# Substitutions in a minibinder against Veillonella carbonic anhydrase

The binder covers a largely hydrophobic surface of carbonic anhydrase from Veillonella, where two proline-containing loops lie beside helices bearing aliphatic and aromatic side chains. It is a 65-residue minibinder that meets this surface with its first and third helices.

Target sequence: MRYLMIDIKKIIETNKEYVKNHPELPKAGLTSHPTKKMGIVTCMDTRLVCMLEEALGFNRGEIIVIKTAGNSVTQPIDNIVQSLLVATYGMGIEDVLVIGHENCGMIDFSATTFMESMKEKGISEDAIRMIEPGLIDWMDRFHISEDNVIYTVNFLRNHPLFPKGMGFYGGMMDPDTGEFRYIEI

Starting binder sequence: MSQYDIMFEVIKLVKKLLDEGDSPATIKRKVAQLLRDNGVADEPDFVREVESTVDFVIFVASRGQ

Structure prediction before any mutation:
């Protein structure tokens, strides 16, 4: 049995105060259909949280955002592709912007250190060995972030299930400054 | 032909048959034939993945009507 490691009481109290102080949030016409008809695919990097949307001028209800630890569009139907298909056919998006960032500016993220961390937290060597080839392959793509954005955009553009007129674009964001650089693909 | 390549062929086939107005039952039958033709119909993990993918593609296409 484990006790809570996070401060759930603080989260609940913060939420109650927020709702109390924001009676304007219920807004007529706000739906799950993003008004800019746009989706963002980007990284779960903690430095991007809240900052990315603000730095690019996106407001509540205007876009959808899909965040992952990495790019997994190498499968014909993976979680990113599934999410984008739902967003396209169910939520009316017409354009997707894939935003990467440098994951390797201070190199401390490798398959080796990842597997060492798993061992330190009690994961068996047999279990680590089972996933090792896939993990190494996946981690190698993190080290070439701009190339991964280019690959992802091309993969999505050529995917048979997206409409012909759908736009796919790529860019890079500096996670420290918020500077955005468009990539012509 | 790899399982990766076969999955793309499955997706293309399902899309084509949906555009032609074929029923889900017909689509699933033709996908099963494609798997037999490629020698992978007796690989249960891959067959389950294909069946799940076909169901998802049919679902997505029905919502995009």
């Amino acid at each position: 049995m484990r006790y809570l490691m996070i401060d759930i009481k603080k989260i609940i109290e913060t939420n109650k105060e927020y709702v109390k102080n924001h009676p304007e949030l219920p807004k007529a016409g706000l739906t799950s259909h993003p008004t800019k008809k746009m989706g963002i695919v980007t990284c779960m990097d903690t430095r991007l949280v809240c900052m990315l949307e603000e730095a690019l001028g996106f407001n509540r209800g205007e876009i959808i955002v899909i965040k992952t630890a990495g790019n997994s569009v190498t499968q014909p139907i993976d979680n990113i592709v599934q999410s984008l298909l739902v967003a396209t056919y169910g939520m009316g998006i017409e354009d997707v912007l894939v935003i990467g960032h440098e994951n390797c500016g201070m190199i401390d993220f490798s398959a080796t250190t990842f597997m060492e961390s798993m061992k330190e937290k009690g994961i068996s060597e047999d279990a680590i060995r089972m996933i090792e080839p896939g993990l190494i392959d996946w981690m190698d793509r993190f080290h070439i972030s701009e190339d991964n954005v280019i690959y992802t955009v091309n993969f999505l553009r050529n995917h048979p299930l997206f409409p012909k007129g759908m736009g796919f674009y790529g860019g890079m964001m500096d996670p420290d400054t918020g500077e955005f650089r468009y990539i012509e693909i | 032909m790899s399982q990766y390549d076969i999955m793309f062929e499955v997706i293309k086939l399902v899309k084509k048959l949906l555009d032609e107005g074929d029923s889900p039952a017909t689509i699933k039958r033709k996908v099963a034939q494609l798997l037999r033709d490629n020698g992978v119909a007796d690989e249960p993990d891959f067959v389950r993945e294909v069946e799940s993918t076909v169901d998802f593609v049919i679902f997505v296409a029905s919502r995009g009507q």

Every structure and every change in binding described here is computed, and none is measured in the lab. Each round makes its substitutions on the current lead, the best design so far, beginning with the starting binder.

## Round 1: F56S

Binder F56, in helix 3, rests against target I77, Q82 and L85. What happens when a small, polar serine replaces its ring?

Prediction: The variant ranks worse, and the starting binder remains the current lead. The model cannot place the variant on the target with confidence. Serine probably leaves uncovered a hydrophobic patch that the ring buries.

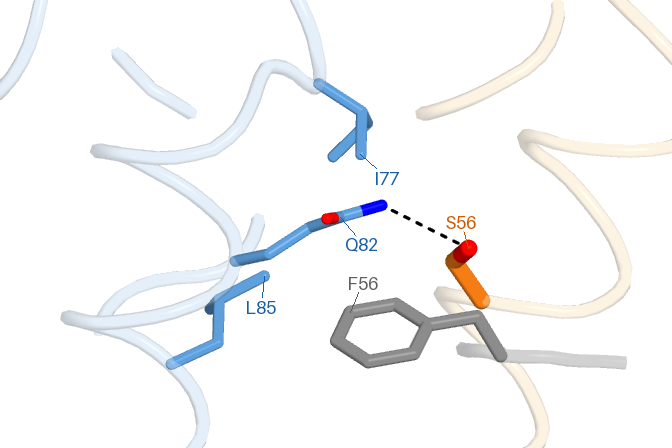
F56S beside target I77, Q82 and L85, with the old side chain in gray, the new one in orange and target residues in blue. The close-ups each come from a single predicted structure, whose polar contacts are dashed; the description keeps to bonds found in a majority of the models.

## Round 2: I11L

In helix 1, binder I11 touches both target loops, at P76, I77, P160 and L161. Does changing it to its isomer, leucine, matter?

Prediction: The modelled interface improves greatly, and I11L is carried forward. L11 touches only target P76 and L161, so added contacts do not explain the gain. Leucine generally suits a helix better than isoleucine, which may help in this particular sequence.

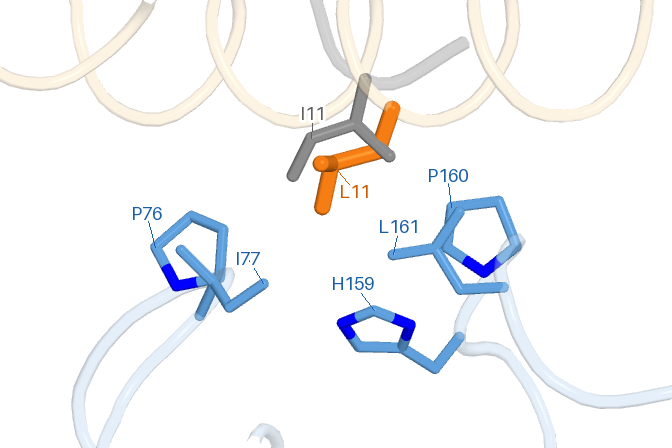
I11L with target P76, I77, H159, P160 and L161.

## Round 3: F56V

In the current lead, binder F56 lies against target I77, Q82, L85 and V86. Can valine, also hydrophobic, do the same job?

Prediction: This design is far less likely to bind, by the model, and F56 stays. No reliable bound arrangement emerges. Together with the serine result, this suggests that the position needs reach as well as hydrophobicity.

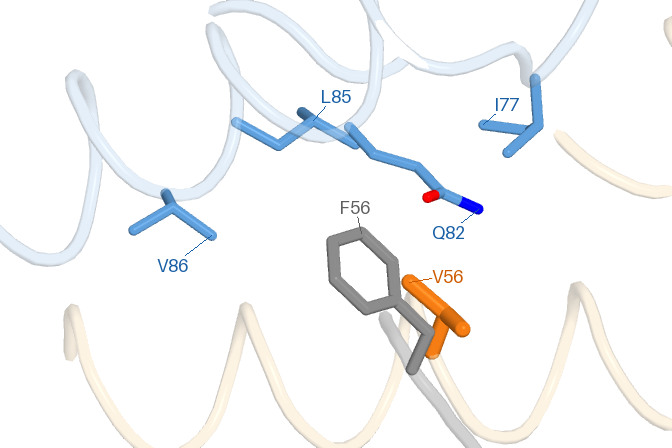
F56V with target I77, Q82, L85 and V86.

## Round 4: Y4R and F56D

Binder Y4 touches target P76, while binder F56 covers target I77, Q82, L85 and V86. How does the design fare with arginine at position 4 and aspartate at 56?

Prediction: It ranks far worse, and neither substitution is kept. Its placement on the target is uncertain. Burying aspartate's charge against hydrophobic residues is probably costly, though the arginine may share the blame.

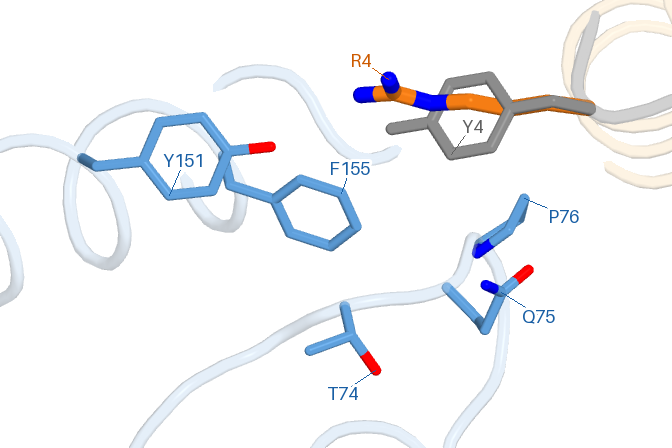
Y4R, with the variant laid onto the earlier design's pose, near target T74, Q75, P76, Y151 and F155.

## Round 5: A61I and R63I

Near the end of helix 3, binder A61 has no consistent contact with the target, and binder R63 only grazes target Y89. What does isoleucine at both positions do?

Prediction: The pair is predicted to be helpful, and both join the current lead. I61 now meets target Y89, which binder V60 ceases to touch, and I63 brushes target Y89 and G90. Extra hydrophobic surface around the tyrosine ring is a plausible reason, but neither substitution can be credited alone.

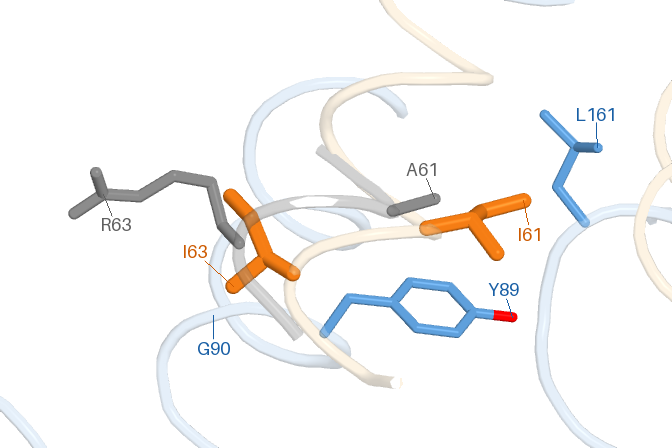
A61I and R63I with target Y89, G90 and L161.

## Round 6: F8W

Binder F8, in helix 1, sits against target P76, F155, H159 and P160. What comes of enlarging it to tryptophan?

Prediction: The substitution is predicted to be harmless but brings no gain, so the current lead keeps F8. W8 touches the same target residues. Either aromatic side chain seems able to offer the prolines a flat face.

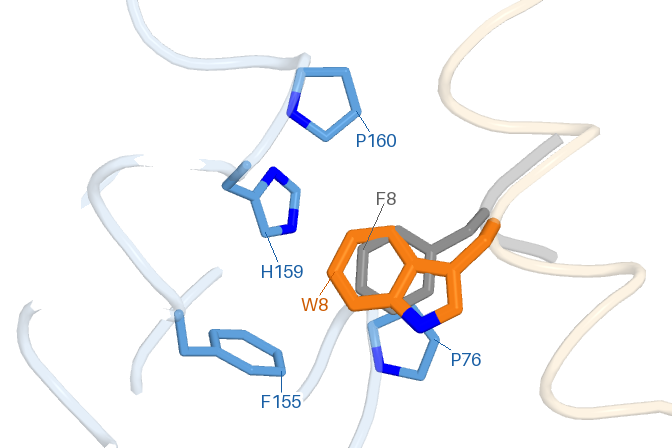
F8W with target P76, F155, H159 and P160.

## Round 7: M7Y and V60G

Binder M7 leans on target P76, and binder V60 on target L85 and V86. What if the first becomes tyrosine and the second glycine?

Prediction: The variant is predicted to bind far worse and is set aside. The model finds no convincing way to seat it. Glycine removes the side chain and tends to destabilize helices, while tyrosine could crowd target P76; either or both may be responsible.

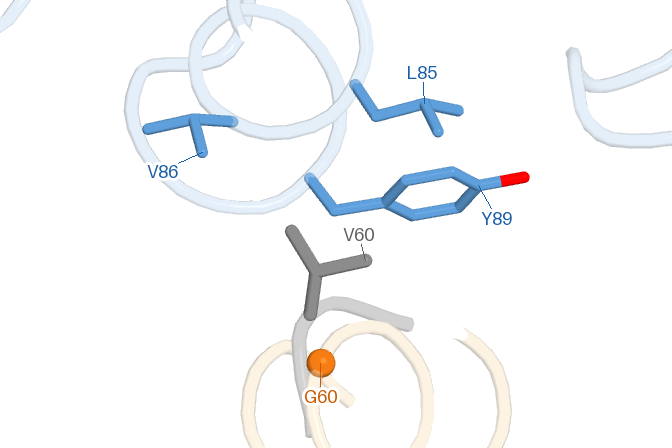
V60G with target L85, V86 and Y89.

## Round 8: Y4W

Near the start of helix 1, binder Y4 contacts target Q75 and P76. How does tryptophan compare?

Prediction: The modelled interface deteriorates, so Y4 is retained. W4 keeps both contacts and also reaches target T74 and F155, which leaves the loss unexplained. Touching more of the target does not by itself make a better fit.

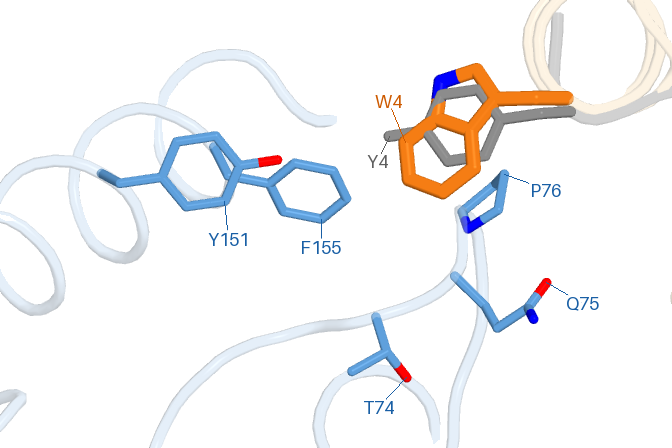
Y4W with target T74, Q75, P76, Y151 and F155.

## Round 9: Y4F and V60D

Binder Y4 lies on target Q75 and P76, and binder V60 on target L85 and V86. What follows from removing the tyrosine's hydroxyl and turning the valine into aspartate?

Prediction: The combination is predicted to be very harmful, and the current lead stands. F4 preserves the tyrosine's contacts, but D60 makes no lasting ones. Binder F56 loses target I77, and binder G64 loses its backbone hydrogen bond to target Y89, although binder L11 gains target I77 and binder I61 gains target L85. A charge facing a hydrophobic patch is the likelier cause, though V60D is not tested alone.

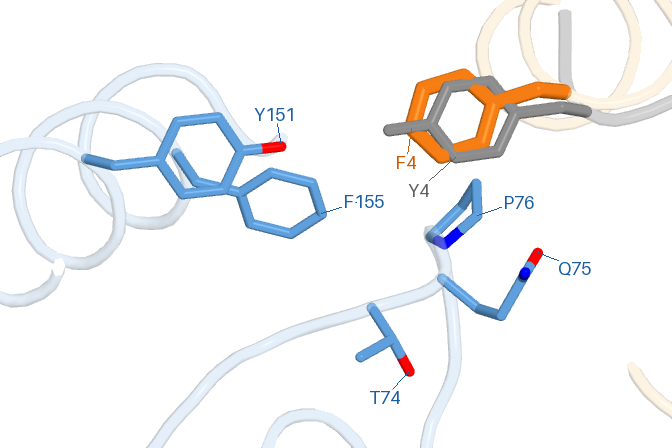
Y4F with target T74, Q75, P76, Y151 and F155.

## Round 10: I27V

Binder I27 belongs to helix 2 and has no regular partner on the target. Does shortening it to valine make a difference?

Prediction: The design ranks about the same, and I27 stays. V27 also remains off the interface, while binder I63 settles against target G90. Losing one carbon away from the binding face appears to matter little.

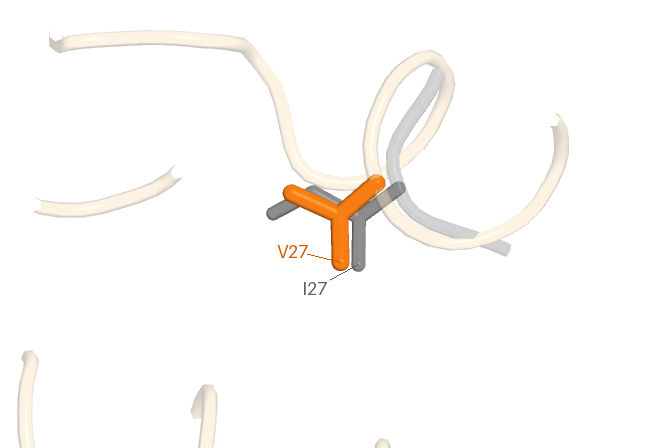
I27V, with no target residue near enough to be drawn.

## Round 11: T53Y

Binder T53, in helix 3, touches target I77. What does a much larger tyrosine do here?

Prediction: By the model, the variant is about as likely to bind as the current lead, and it is not adopted. Y53 still touches target I77, as binder L11 now does too. The ring finds no new partner, which may be why its bulk makes little difference.

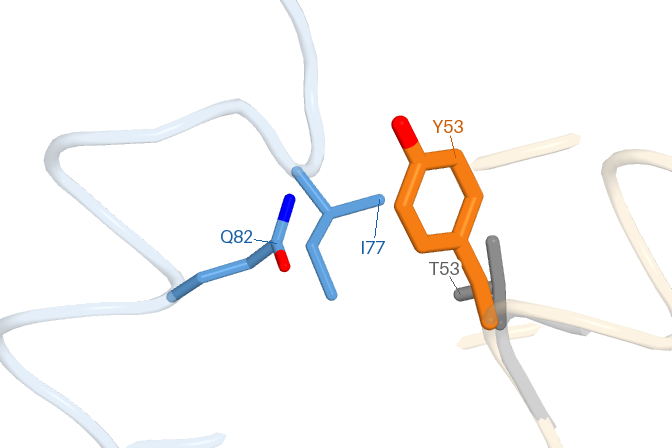
T53Y with target I77 and Q82.

## Round 12: F59W

Binder F59 sits in helix 3 without any persistent contact with the target. How does the design respond to tryptophan there?

Prediction: It is predicted to bind better and becomes the current lead. W59 rests on target V86, and binder I63 gains a firmer contact with target G90. The larger indole probably spans a gap that phenylalanine cannot.

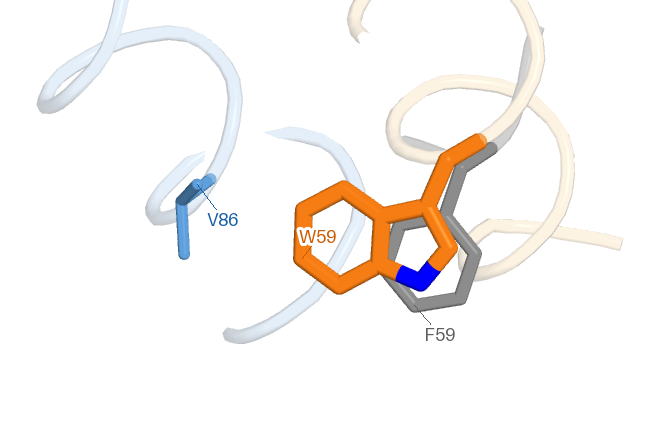
F59W with target V86.

## Round 13: W59I

Binder W59 now lies against target V86. Would an aliphatic isoleucine suit that valine as well?

Prediction: The variant ranks worse, so W59 is kept. I59 has no stable contact with the target, and binder I63 loses target Y89 and G90. Phenylalanine and isoleucine are both hydrophobic, so tryptophan's advantage seems to lie in its reach.

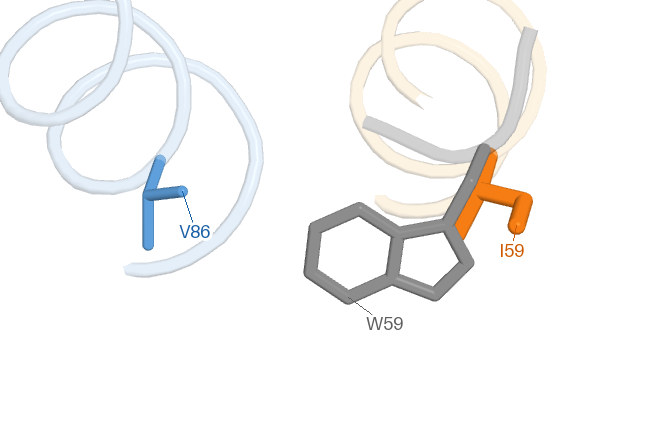
W59I with target V86.

## Round 14: F8W and L11I

Binder F8 contacts target P76, F155, H159 and P160, and binder L11 contacts target P76 and L161. What happens when tryptophan at 8 accompanies a return to isoleucine at 11?

Prediction: The modelled interface holds about level, and the current lead is unchanged. W8 keeps the same partners, I11 adds target I77, binder F56 gains target L85, and binder K12 loses target P160. Given round 2, a loss might be expected. Leucine's advantage apparently depends on its surroundings, which now include W8 and the altered helix 3.

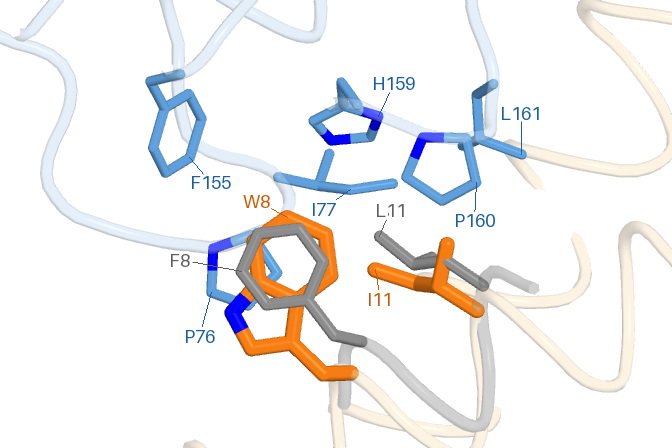
F8W and L11I with target P76, I77, F155, H159, P160 and L161.

## Round 15: V60Y

Binder V60 nestles against target L85 and V86. What is the effect of a tyrosine in its place?

Prediction: The modelled interface deteriorates sharply, and V60 stays. Y60 touches only target V86. Binder F56 loses target I77 and V86, and binder I63 loses target Y89, while binder L11 gains target I77. The ring probably cannot fit without pushing helix 3 out of position.

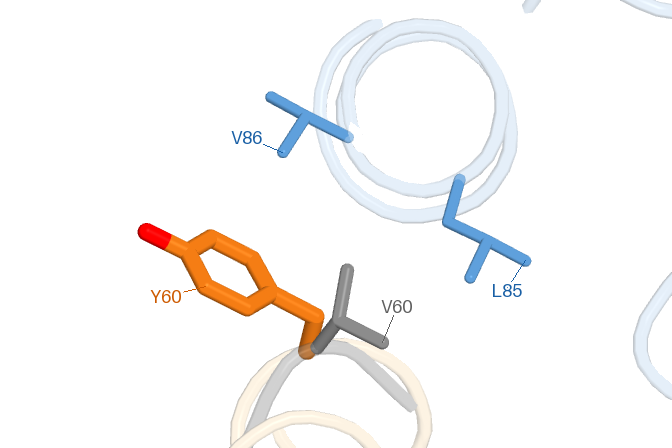
V60Y with target L85 and V86.

## Round 16: L11F and K12H

Binder L11 meets target P76 and L161, and its neighbor K12 meets target P160. How do phenylalanine at 11 and histidine at 12 perform?

Prediction: Together they are predicted to be harmless, without an advantage, and neither is carried forward. F11 keeps leucine's partners and adds target I77, H159 and P160, while H12 stays on target P160. There seems to be room for a ring between the loops, at least in this pairing.

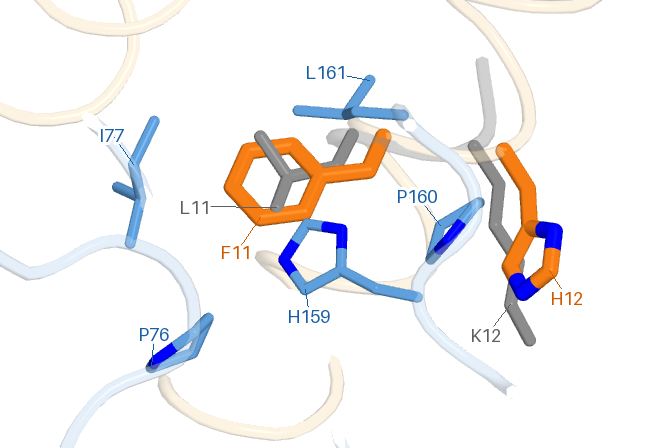
L11F and K12H with target P76, I77, H159, P160 and L161.

## Round 17: F56M and I63L

Binder F56 touches target I77, Q82 and V86, and binder I63 touches target Y89 and G90. What results from methionine at 56 and leucine at 63?

Prediction: The variant ranks about level with the current lead, which stays in place. M56 holds target I77 and Q82, and L63 keeps both of isoleucine's partners. Target I77 also exchanges binder T53 for binder L11. Long and nonpolar, methionine plausibly supplies what serine, valine and aspartate lack, although L63 could be offsetting a loss.

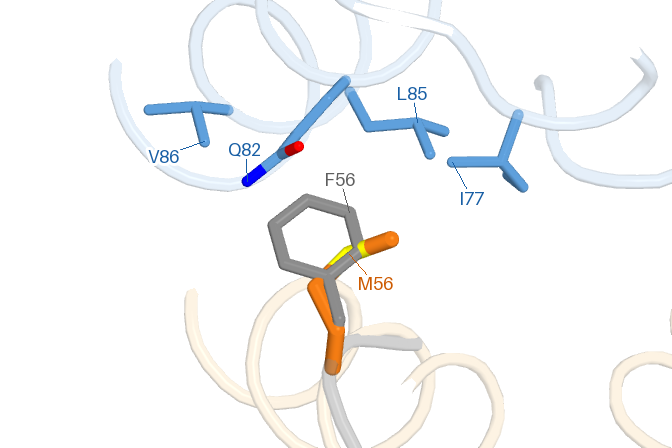
F56M with target I77, Q82, L85 and V86.

## What this target wants from a binder

The best design overall comes from round 12. It carries I11L, F59W, A61I and R63I, ranks far better than the start, and has a confidently predicted interface.

Final binder sequence: MSQYDIMFEVLKLVKKLLDEGDSPATIKRKVAQLLRDNGVADEPDFVREVESTVDFVIWVISIGQ

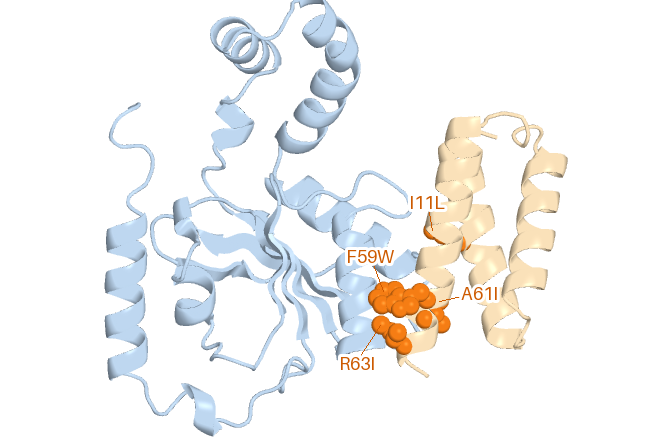
The whole final complex, with the target in pale blue, the binder in pale orange and side chains that differ from the start as orange spheres.

The predictions favor a hydrophobic face whose side chains are sized to their sites. Binder helix 1 covers the target loops around P76, P160 and L161, using Y4, M7, F8, L11, K12 and K15. Tyrosine ranks above tryptophan at position 4, and either phenylalanine or tryptophan serves at 8. Leucine is the best-supported choice at 11, though isoleucine and phenylalanine match it when paired with other substitutions.

On binder helix 3, the predictions favor a long nonpolar side chain at 56, facing target I77 and Q82, a tryptophan at 59 to reach target V86, and a compact valine at 60 against target L85 and V86. Aliphatic residues at 61 and 63 are favored as a pair around target Y89, which also makes a backbone hydrogen bond with binder G64. Binder positions 27 and 53 tolerate the substitutions tried.

The choices to avoid, by the model, are short side chains at binder position 56, a smaller residue at 59 and a bulky ring at 60. Aspartate at 56 or 60 and glycine at 60 also look unfavorable, though that evidence comes only from paired substitutions.